The target is a DUF86 domain-containing protein from Faecalibacillus intestinalis: MKKIINDDKVLYKMVEYIKDVKEYTFDCNKEEFLEDKKTQDATVKKIELLGEMVSRLSDGFKLEHNEIQWREIKGLRNVAVHQYDSVSMEDIWDMVQEDVPTLNSALCKILEQEYEYDMRECK

The starting binder is a nanobody: QVQLVESGGGVVQTGDSLMLSCTVSGHTSSIYAAGWFRQTPRKQREFVAAITVSSGDTIYGNSVKGRFTVSRDNAKNMVYLRMNSLKPEDTAVYFCAVTERMVMVLTLPERYKYWGQGTQVTVSS

Folding the sequences together gives this model.
Amino acid sequence: MKKIINDDKVLYKMVEYIKDVKEYTFDCNKEEFLEDKKTQDATVKKIELLGEMVSRLSDGFKLEHNEIQWREIKGLRNVAVHQYDSVSMEDIWDMVQEDVPTLNSALCKILEQEYEYDMRECK
Amino acid sequence: QVQLVESGGGVVQTGDSLMLSCTVSGHTSSIYAAGWFRQTPRKQREFVAAITVSSGDTIYGNSVKGRFTVSRDNAKNMVYLRMNSLKPEDTAVYFCAVTERMVMVLTLPERYKYWGQGTQVTVSS
Repeated sequence: MKKIINDDKVLYKMVEYIKDVKEYTFDCNKEEFLEDKKTQDATVKKIELLGEMVSRLSDGFKLEHNEIQWREIKGLRNVAVHQYDSVSMEDIWDMVQEDVPTLNSALCKILEQEYEYDMRECK
Repeated sequence: QVQLVESGGGVVQTGDSLMLSCTVSGHTSSIYAAGWFRQTPRKQREFVAAITVSSGDTIYGNSVKGRFTVSRDNAKNMVYLRMNSLKPEDTAVYFCAVTERMVMVLTLPERYKYWGQGTQVTVSS
């Protein structure tokens, strides 16, 4: 039996990690985030997991959806290693507010349109 | 500050080709990608094409894939949109835009920070 690459299940897991990021940061502003180390660490962990998921996607899927910057997202798996020399918590906050929602919408659209998932709660 | 000026628009016939140019000036060293969008009255801006600065990767909207080509000239800070096999449905104001930092999805107009004033393309039947 040949191993089947389940791109839809990888995408769904990425959406779940994004949901966690949204929940961790829902009720805080930037200043509160910058002073809350527990929330910072939890958020960074989920962002790294999101980046690790990219490696599990098939190459054909990534080429078909090249509007999503897969290489850049995969790079997020190392964000904690670089927190003190190249990536600030302000950068993480900006990404969570500005980019993560756009990725979430793109992933949910693919899951709904190509795989017929019920993503009614996806924003 | 980044400033964008589109040129090359005009009135053409169905089946014609046209090339739009976008001159990018100012503090251009931080630009991640350049994109083309278009808008007709009463509709949201539609993604047309984008190109990343460092890798030169290109992305196309489904309605233009195979007919349009985005390219750039780094030495001149120019971005181009070659439009072949034009249809009346391609009639719109075309905008050049850039984003300054990496973004995860390049098709979304809200992620582009600087915009040109637009150039009109009209395709007659």

The site comprises a target loop, N66 to Q69, and helical stretches around E72 and from M95 to A106, mixing acidic and hydrophobic side chains. Numbering is sequential along each chain and follows no antibody scheme. All structures and outcomes here come from computation, and none from measurement.

## Design 1: positions 57 and 106

The substitutions are D57->I in CDR2 and L106->W in CDR3. D57 forms a salt bridge with target R71, while L106 pairs backbones with target E67 and lies against Q69. The variant shows poorer predicted binding. It has no reliable pose, so either the lost charge or the added bulk could be responsible.

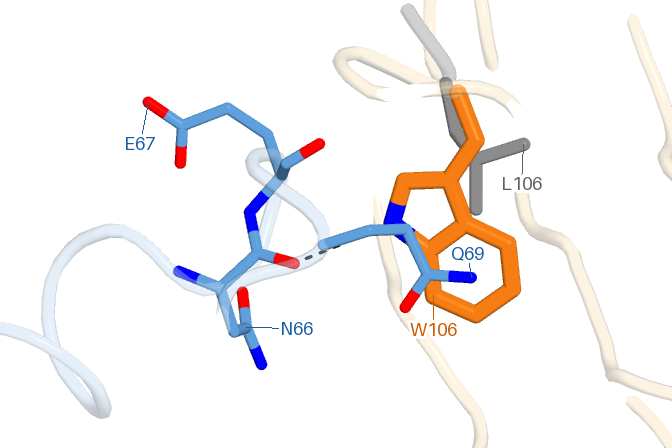
L106->W, old side chain gray and new orange, with target N66, E67 and Q69 in blue. Dashes in these pictures mark polar contacts in a single prediction; the text follows the consensus of the predictions, so the two can differ.

## Design 2: position 59

I59->V shortens a CDR2 side chain resting on target N66 and E67. The short version: modelled binding is likely better. Valine touches the same residues, leaving the gain unexplained. This becomes the working design.

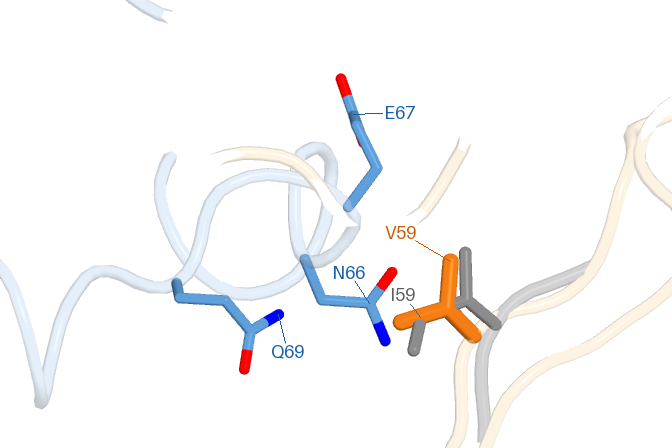
I59->V with target N66, E67 and Q69.

## Design 3: positions 103 and 111

V103->P and R111->H both fall in CDR3. V103 grazes target Q69 and D99; R111 forms salt bridges with target E98 and D99 and touches T102. In simulations, the variant is predicted to bind far less favorably than the working design. H111 hydrogen-bonds to target T102 and the E98 backbone, but the salt bridges go, as do contacts made by binder Y32 and V105. Proline may distort the loop, though the two effects cannot be separated.

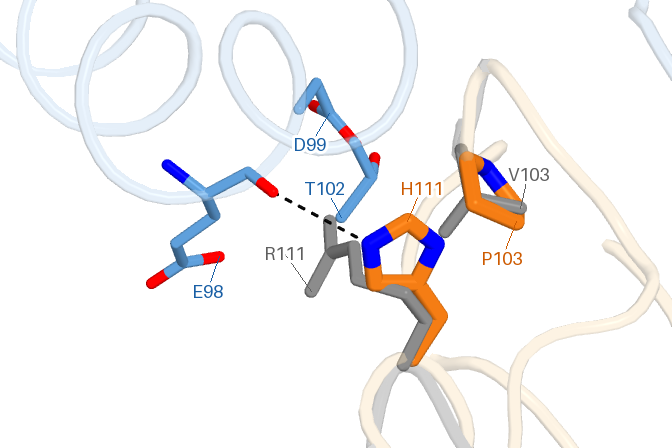
R111->H and V103->P with target E98, D99 and T102.

## Design 4: positions 32 and 105

Y32->N replaces a CDR1 ring that hydrogen-bonds to target Q69 and leans on E72. V105->R replaces a CDR3 contact with target T102 and A106. Here is the call: predicted binding is sharply down. No dependable pose emerges; losing the ring or forcing a long, charged chain onto a small, mostly nonpolar patch could each hurt.

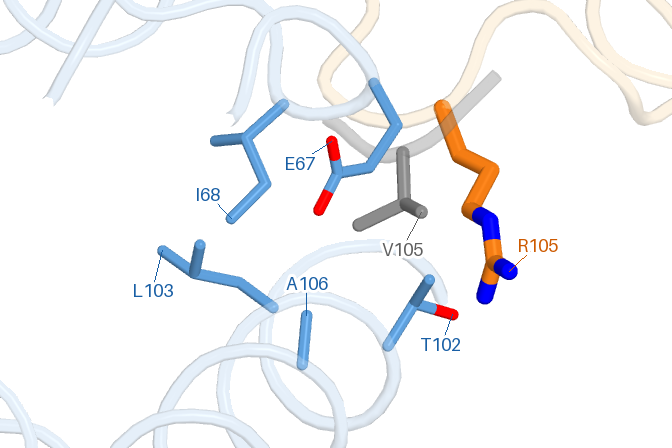
V105->R with target T102, L103 and A106.

## Design 5: positions 107 and 108

T107->N and L108->Q alter CDR3 residues touching target E67 and T102, respectively. The variant shows better predicted binding. N107 stays against target E67, while Q108 finds no lasting partner, so the contacts offer no clear reason. Both substitutions are carried forward.

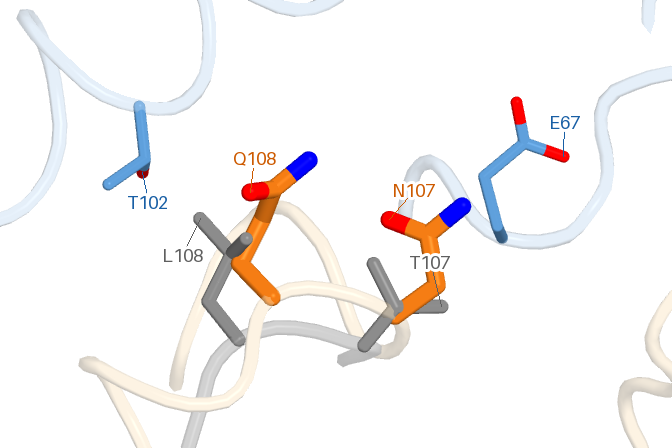
T107->N and L108->Q with target E67 and T102.

## Design 6: positions 107 and 111

N107->S shrinks the residue beside target E67. R111->K replaces an arginine that now touches target E98 and T102 and forms a salt bridge with D99. In short, modelled binding is likely worse. S107 keeps its contact, and K111 reaches target T102 and the E98 backbone without a salt bridge. Positive charge alone evidently does not reproduce arginine's contacts, though serine may share the blame.

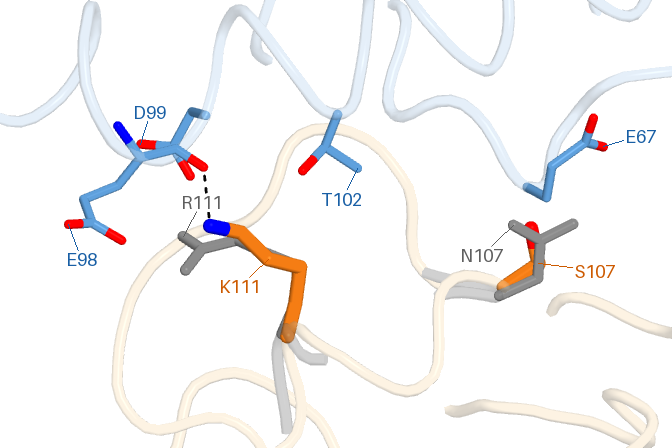
R111->K and N107->S with target E67, E98, D99 and T102.

## Design 7: position 104

M104->T changes the CDR3 residue that pairs backbones with target Q69 and nestles among I73, M95, D99 and L103. The variant is predicted to bind much less favorably than the working design. Threonine keeps the backbone pairing and adds a backbone hydrogen bond to target D99, but loses M95 and L103. It probably leaves this largely hydrophobic pocket underfilled.

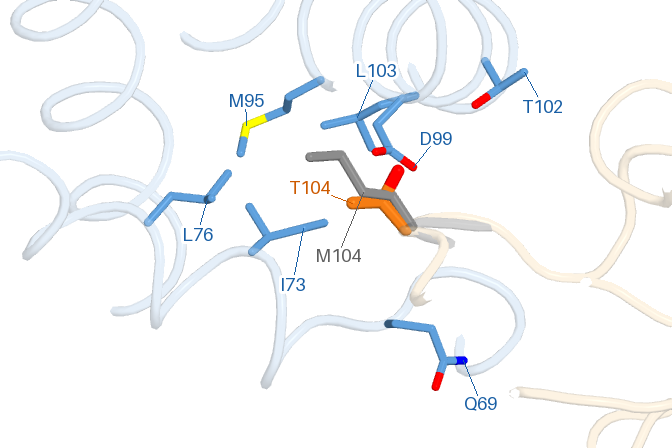
M104->T with target I73, M95, D99 and L103.

## Design 8: positions 32 and 104

Y32->R removes the tyrosine now hydrogen-bonded to target Q69 and E72, and M104->A cuts the pocket residue to a methyl group. The call: predicted binding is far down. The binder cannot be placed with confidence. An emptied pocket would fit the threonine result, but the missing tyrosine may also matter.

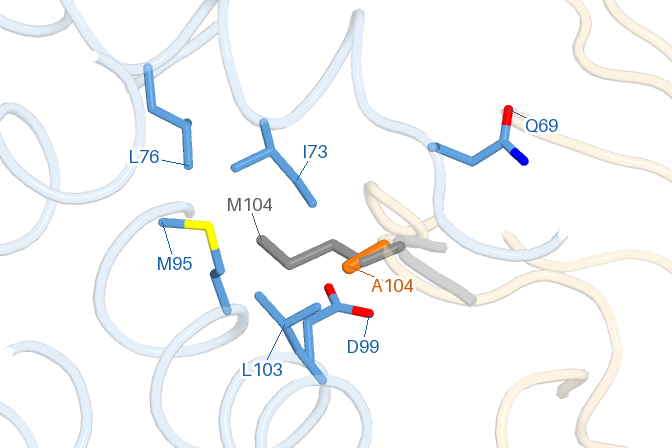
M104->A with target I73, L76, M95 and L103.

## Design 9: positions 32 and 103

Y32->L replaces the same partner of target Q69 and E72, while V103->A trims a residue brushing target Q69 and D99. The variant shows much poorer predicted binding. A103 remains peripheral, and L32 makes no persistent contact. Leucine's lack of a hydroxyl and ring is a plausible cause, although alanine could affect the loop's shape.

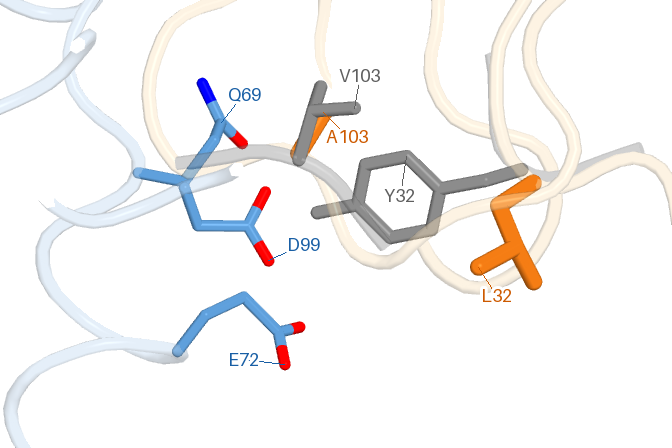
Y32->L and V103->A with target Q69, E72 and D99.

## Design 10: positions 55 and 105

S55->D changes a CDR2 serine that hardly reaches target R71, and V105->M a valine now seated on target L103 and A106. The short version: binding is expected to be far worse. D55 gains a salt bridge to target R71, and M105 adds target I68 and T102. However, binder Y32 loses its hydrogen bond to target Q69, and binder R111 leaves target T102. The local gains may shift the binder at the expense of its overall fit.

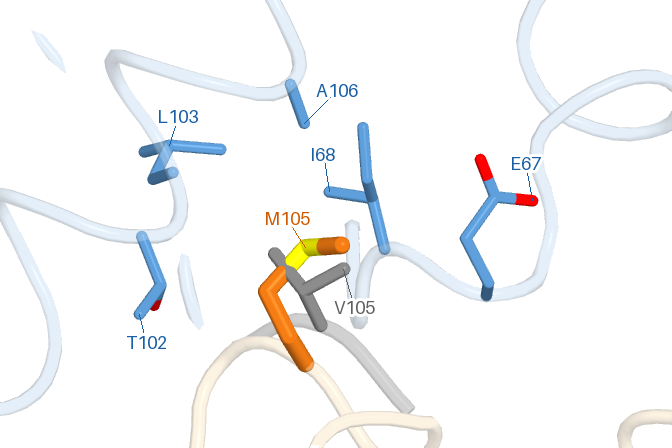
V105->M with target I68, T102, L103 and A106.

## Design 11: positions 108 and 111

Q108->V replaces a residue with no steady partner, and R111->Q the arginine against target E98, D99 and T102. In simulations, this variant is predicted to bind more favorably than the working design. Both new residues lie against target T102, and Q111 hydrogen-bonds to it. A closer fit around that threonine may outweigh the lost salt bridge. Both substitutions are kept.

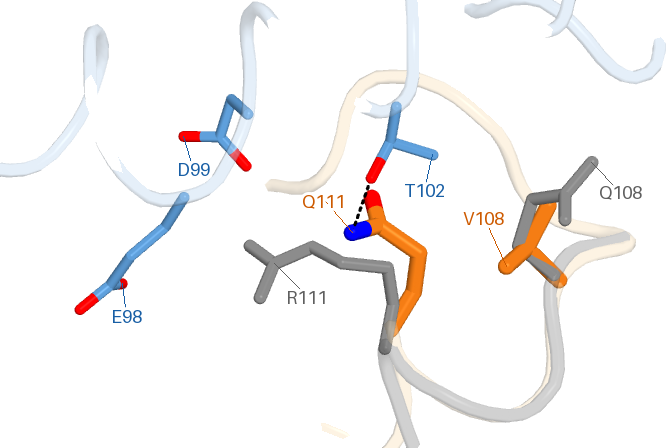
R111->Q and Q108->V with target E98, D99 and T102.

## Design 12: positions 55 and 58

S55->Y enlarges the serine near target R71, and T58->A trims a CDR2 residue whose backbone hydrogen-bonds to target N66. Here the call is that predicted binding is flat. Y55 rests on target R71, and the backbone bond survives, presumably because it needs no particular side chain. Neither substitution is kept.

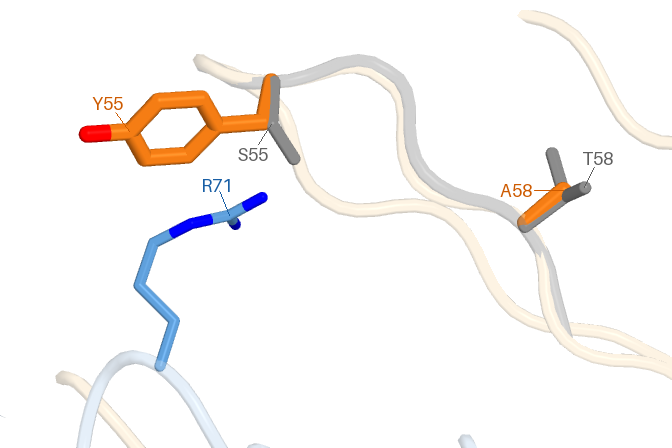
T58->A and S55->Y with target R71.

## Design 13: position 104

M104->F puts a ring where methionine meets target I73, M95, D99 and L103. The variant shows essentially unchanged predicted binding. Phenylalanine retains those contacts and adds target E72 and L76, so the pocket appears to accept the ring without rewarding it. The working design keeps methionine.

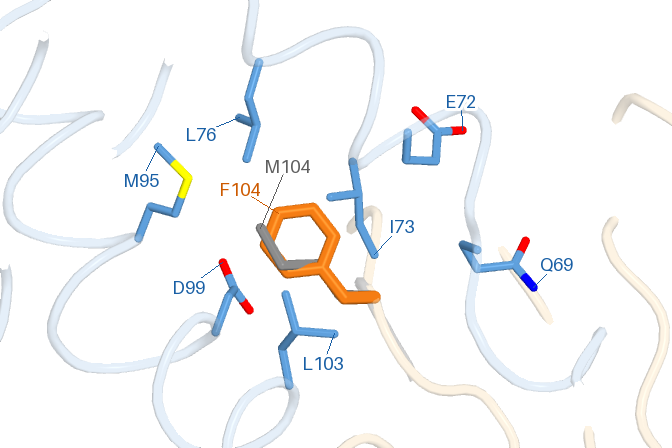
M104->F with target E72, I73, L76, M95 and L103.

## Design 14: position 32

Y32->D changes only the tyrosine bonded to target Q69 and E72. In brief, computed binding is likely worse. Aspartate holds no stable contact, probably because it is too short and is repelled by target E72.

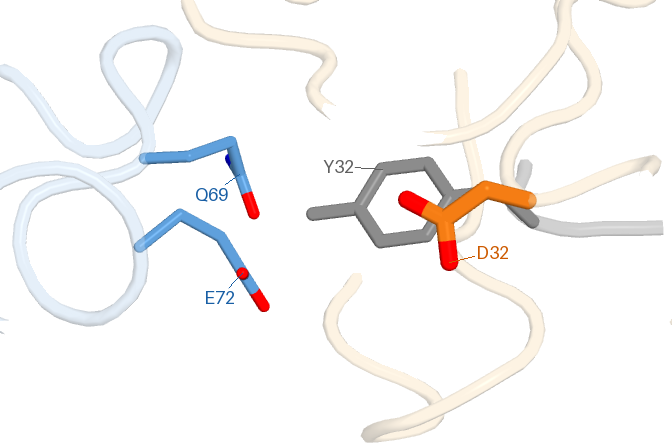
Y32->D with target Q69 and E72.

## Design 15: positions 107 and 108

N107->F and V108->P replace the residues against target E67 and T102. The variant is predicted to bind about as favorably as the working design. F107 still meets target E67, while P108 only skims T102, suggesting that these positions are tolerant. Neither substitution is adopted.

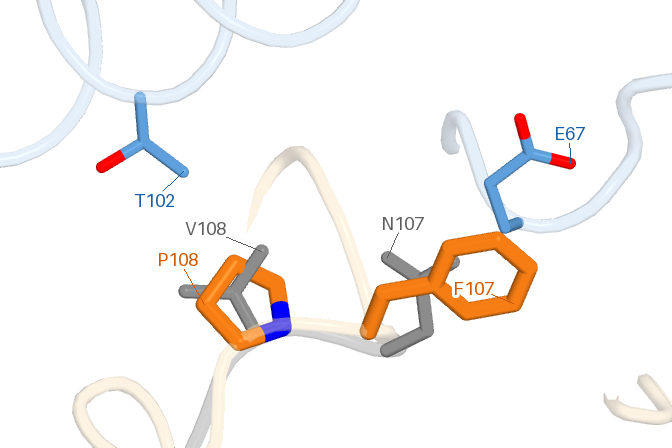
N107->F and V108->P with target E67 and T102.

## Design 16: positions 102 and 104

M102->P changes a CDR3 residue lying on target E72, while M104->F again replaces the methionine in the pocket. The call for this pair: predicted binding is up. P102 stays on target E72, and F104 again extends to target E72 and L76. Since phenylalanine alone is neutral, proline seems to make the difference, perhaps by stiffening the loop, either independently or by positioning the ring. Both are kept.

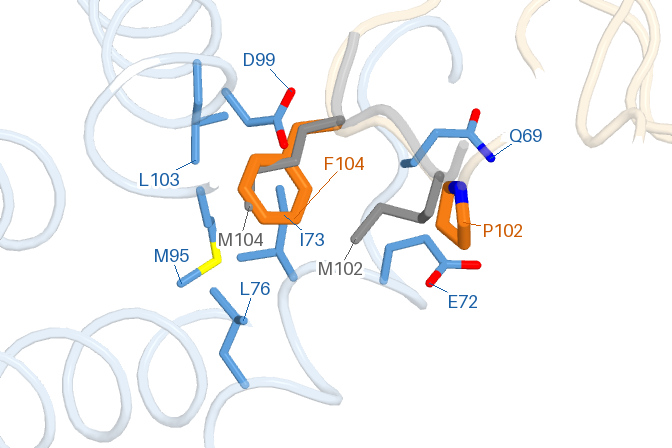
M104->F and M102->P with target E72, I73, L76, M95 and L103.

## What the target wants

The best design carries I59->V, M102->P, M104->F, T107->N, L108->V and R111->Q. Its interface is confidently modelled, and its predicted binding is far better than the starting nanobody's.

Its sequence is: QVQLVESGGGVVQTGDSLMLSCTVSGHTSSIYAAGWFRQTPRKQREFVAAITVSSGDTVYGNSVKGRFTVSRDNAKNMVYLRMNSLKPEDTAVYFCAVTERPVFVLNVPEQYKYWGQGTQVTVSS

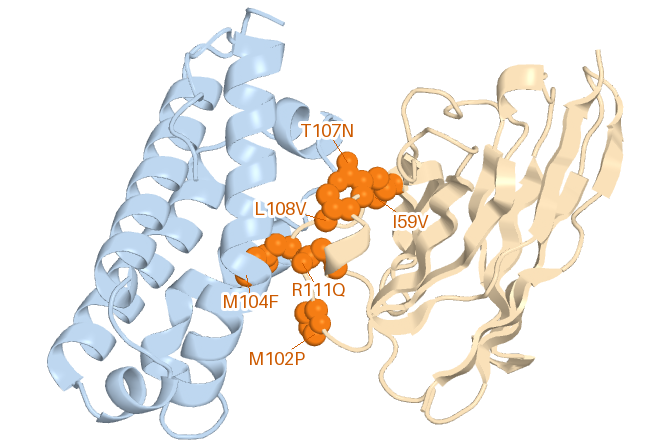
The final complex, target pale blue and binder pale orange, with side chains that differ from the start as orange spheres.

The predictions favor a CDR3 that pairs its backbone with target Q69 and E67 through binder positions 104 and 106. Position 104 needs a large hydrophobic side chain to reach target I73, M95 and L103, and phenylalanine with proline at 102 does best. Binder position 32 favors tyrosine against target Q69 and E72, as every design replacing it fares worse.

Around this core, the favored binder has compact valines at 59 and 105, and V108 with Q111 against target T102. Binder R101, never varied, supplies salt bridges to target E98 and D99, while binder positions 58, 107 and 108 appear permissive.

The predictions argue against a small residue at 104 and, less certainly because the evidence comes from paired substitutions, against long side chains at 105, tryptophan at 106 or changes at 103. Extra contacts or charge pairs are no guarantee of better predicted binding, especially when the core contacts are disturbed.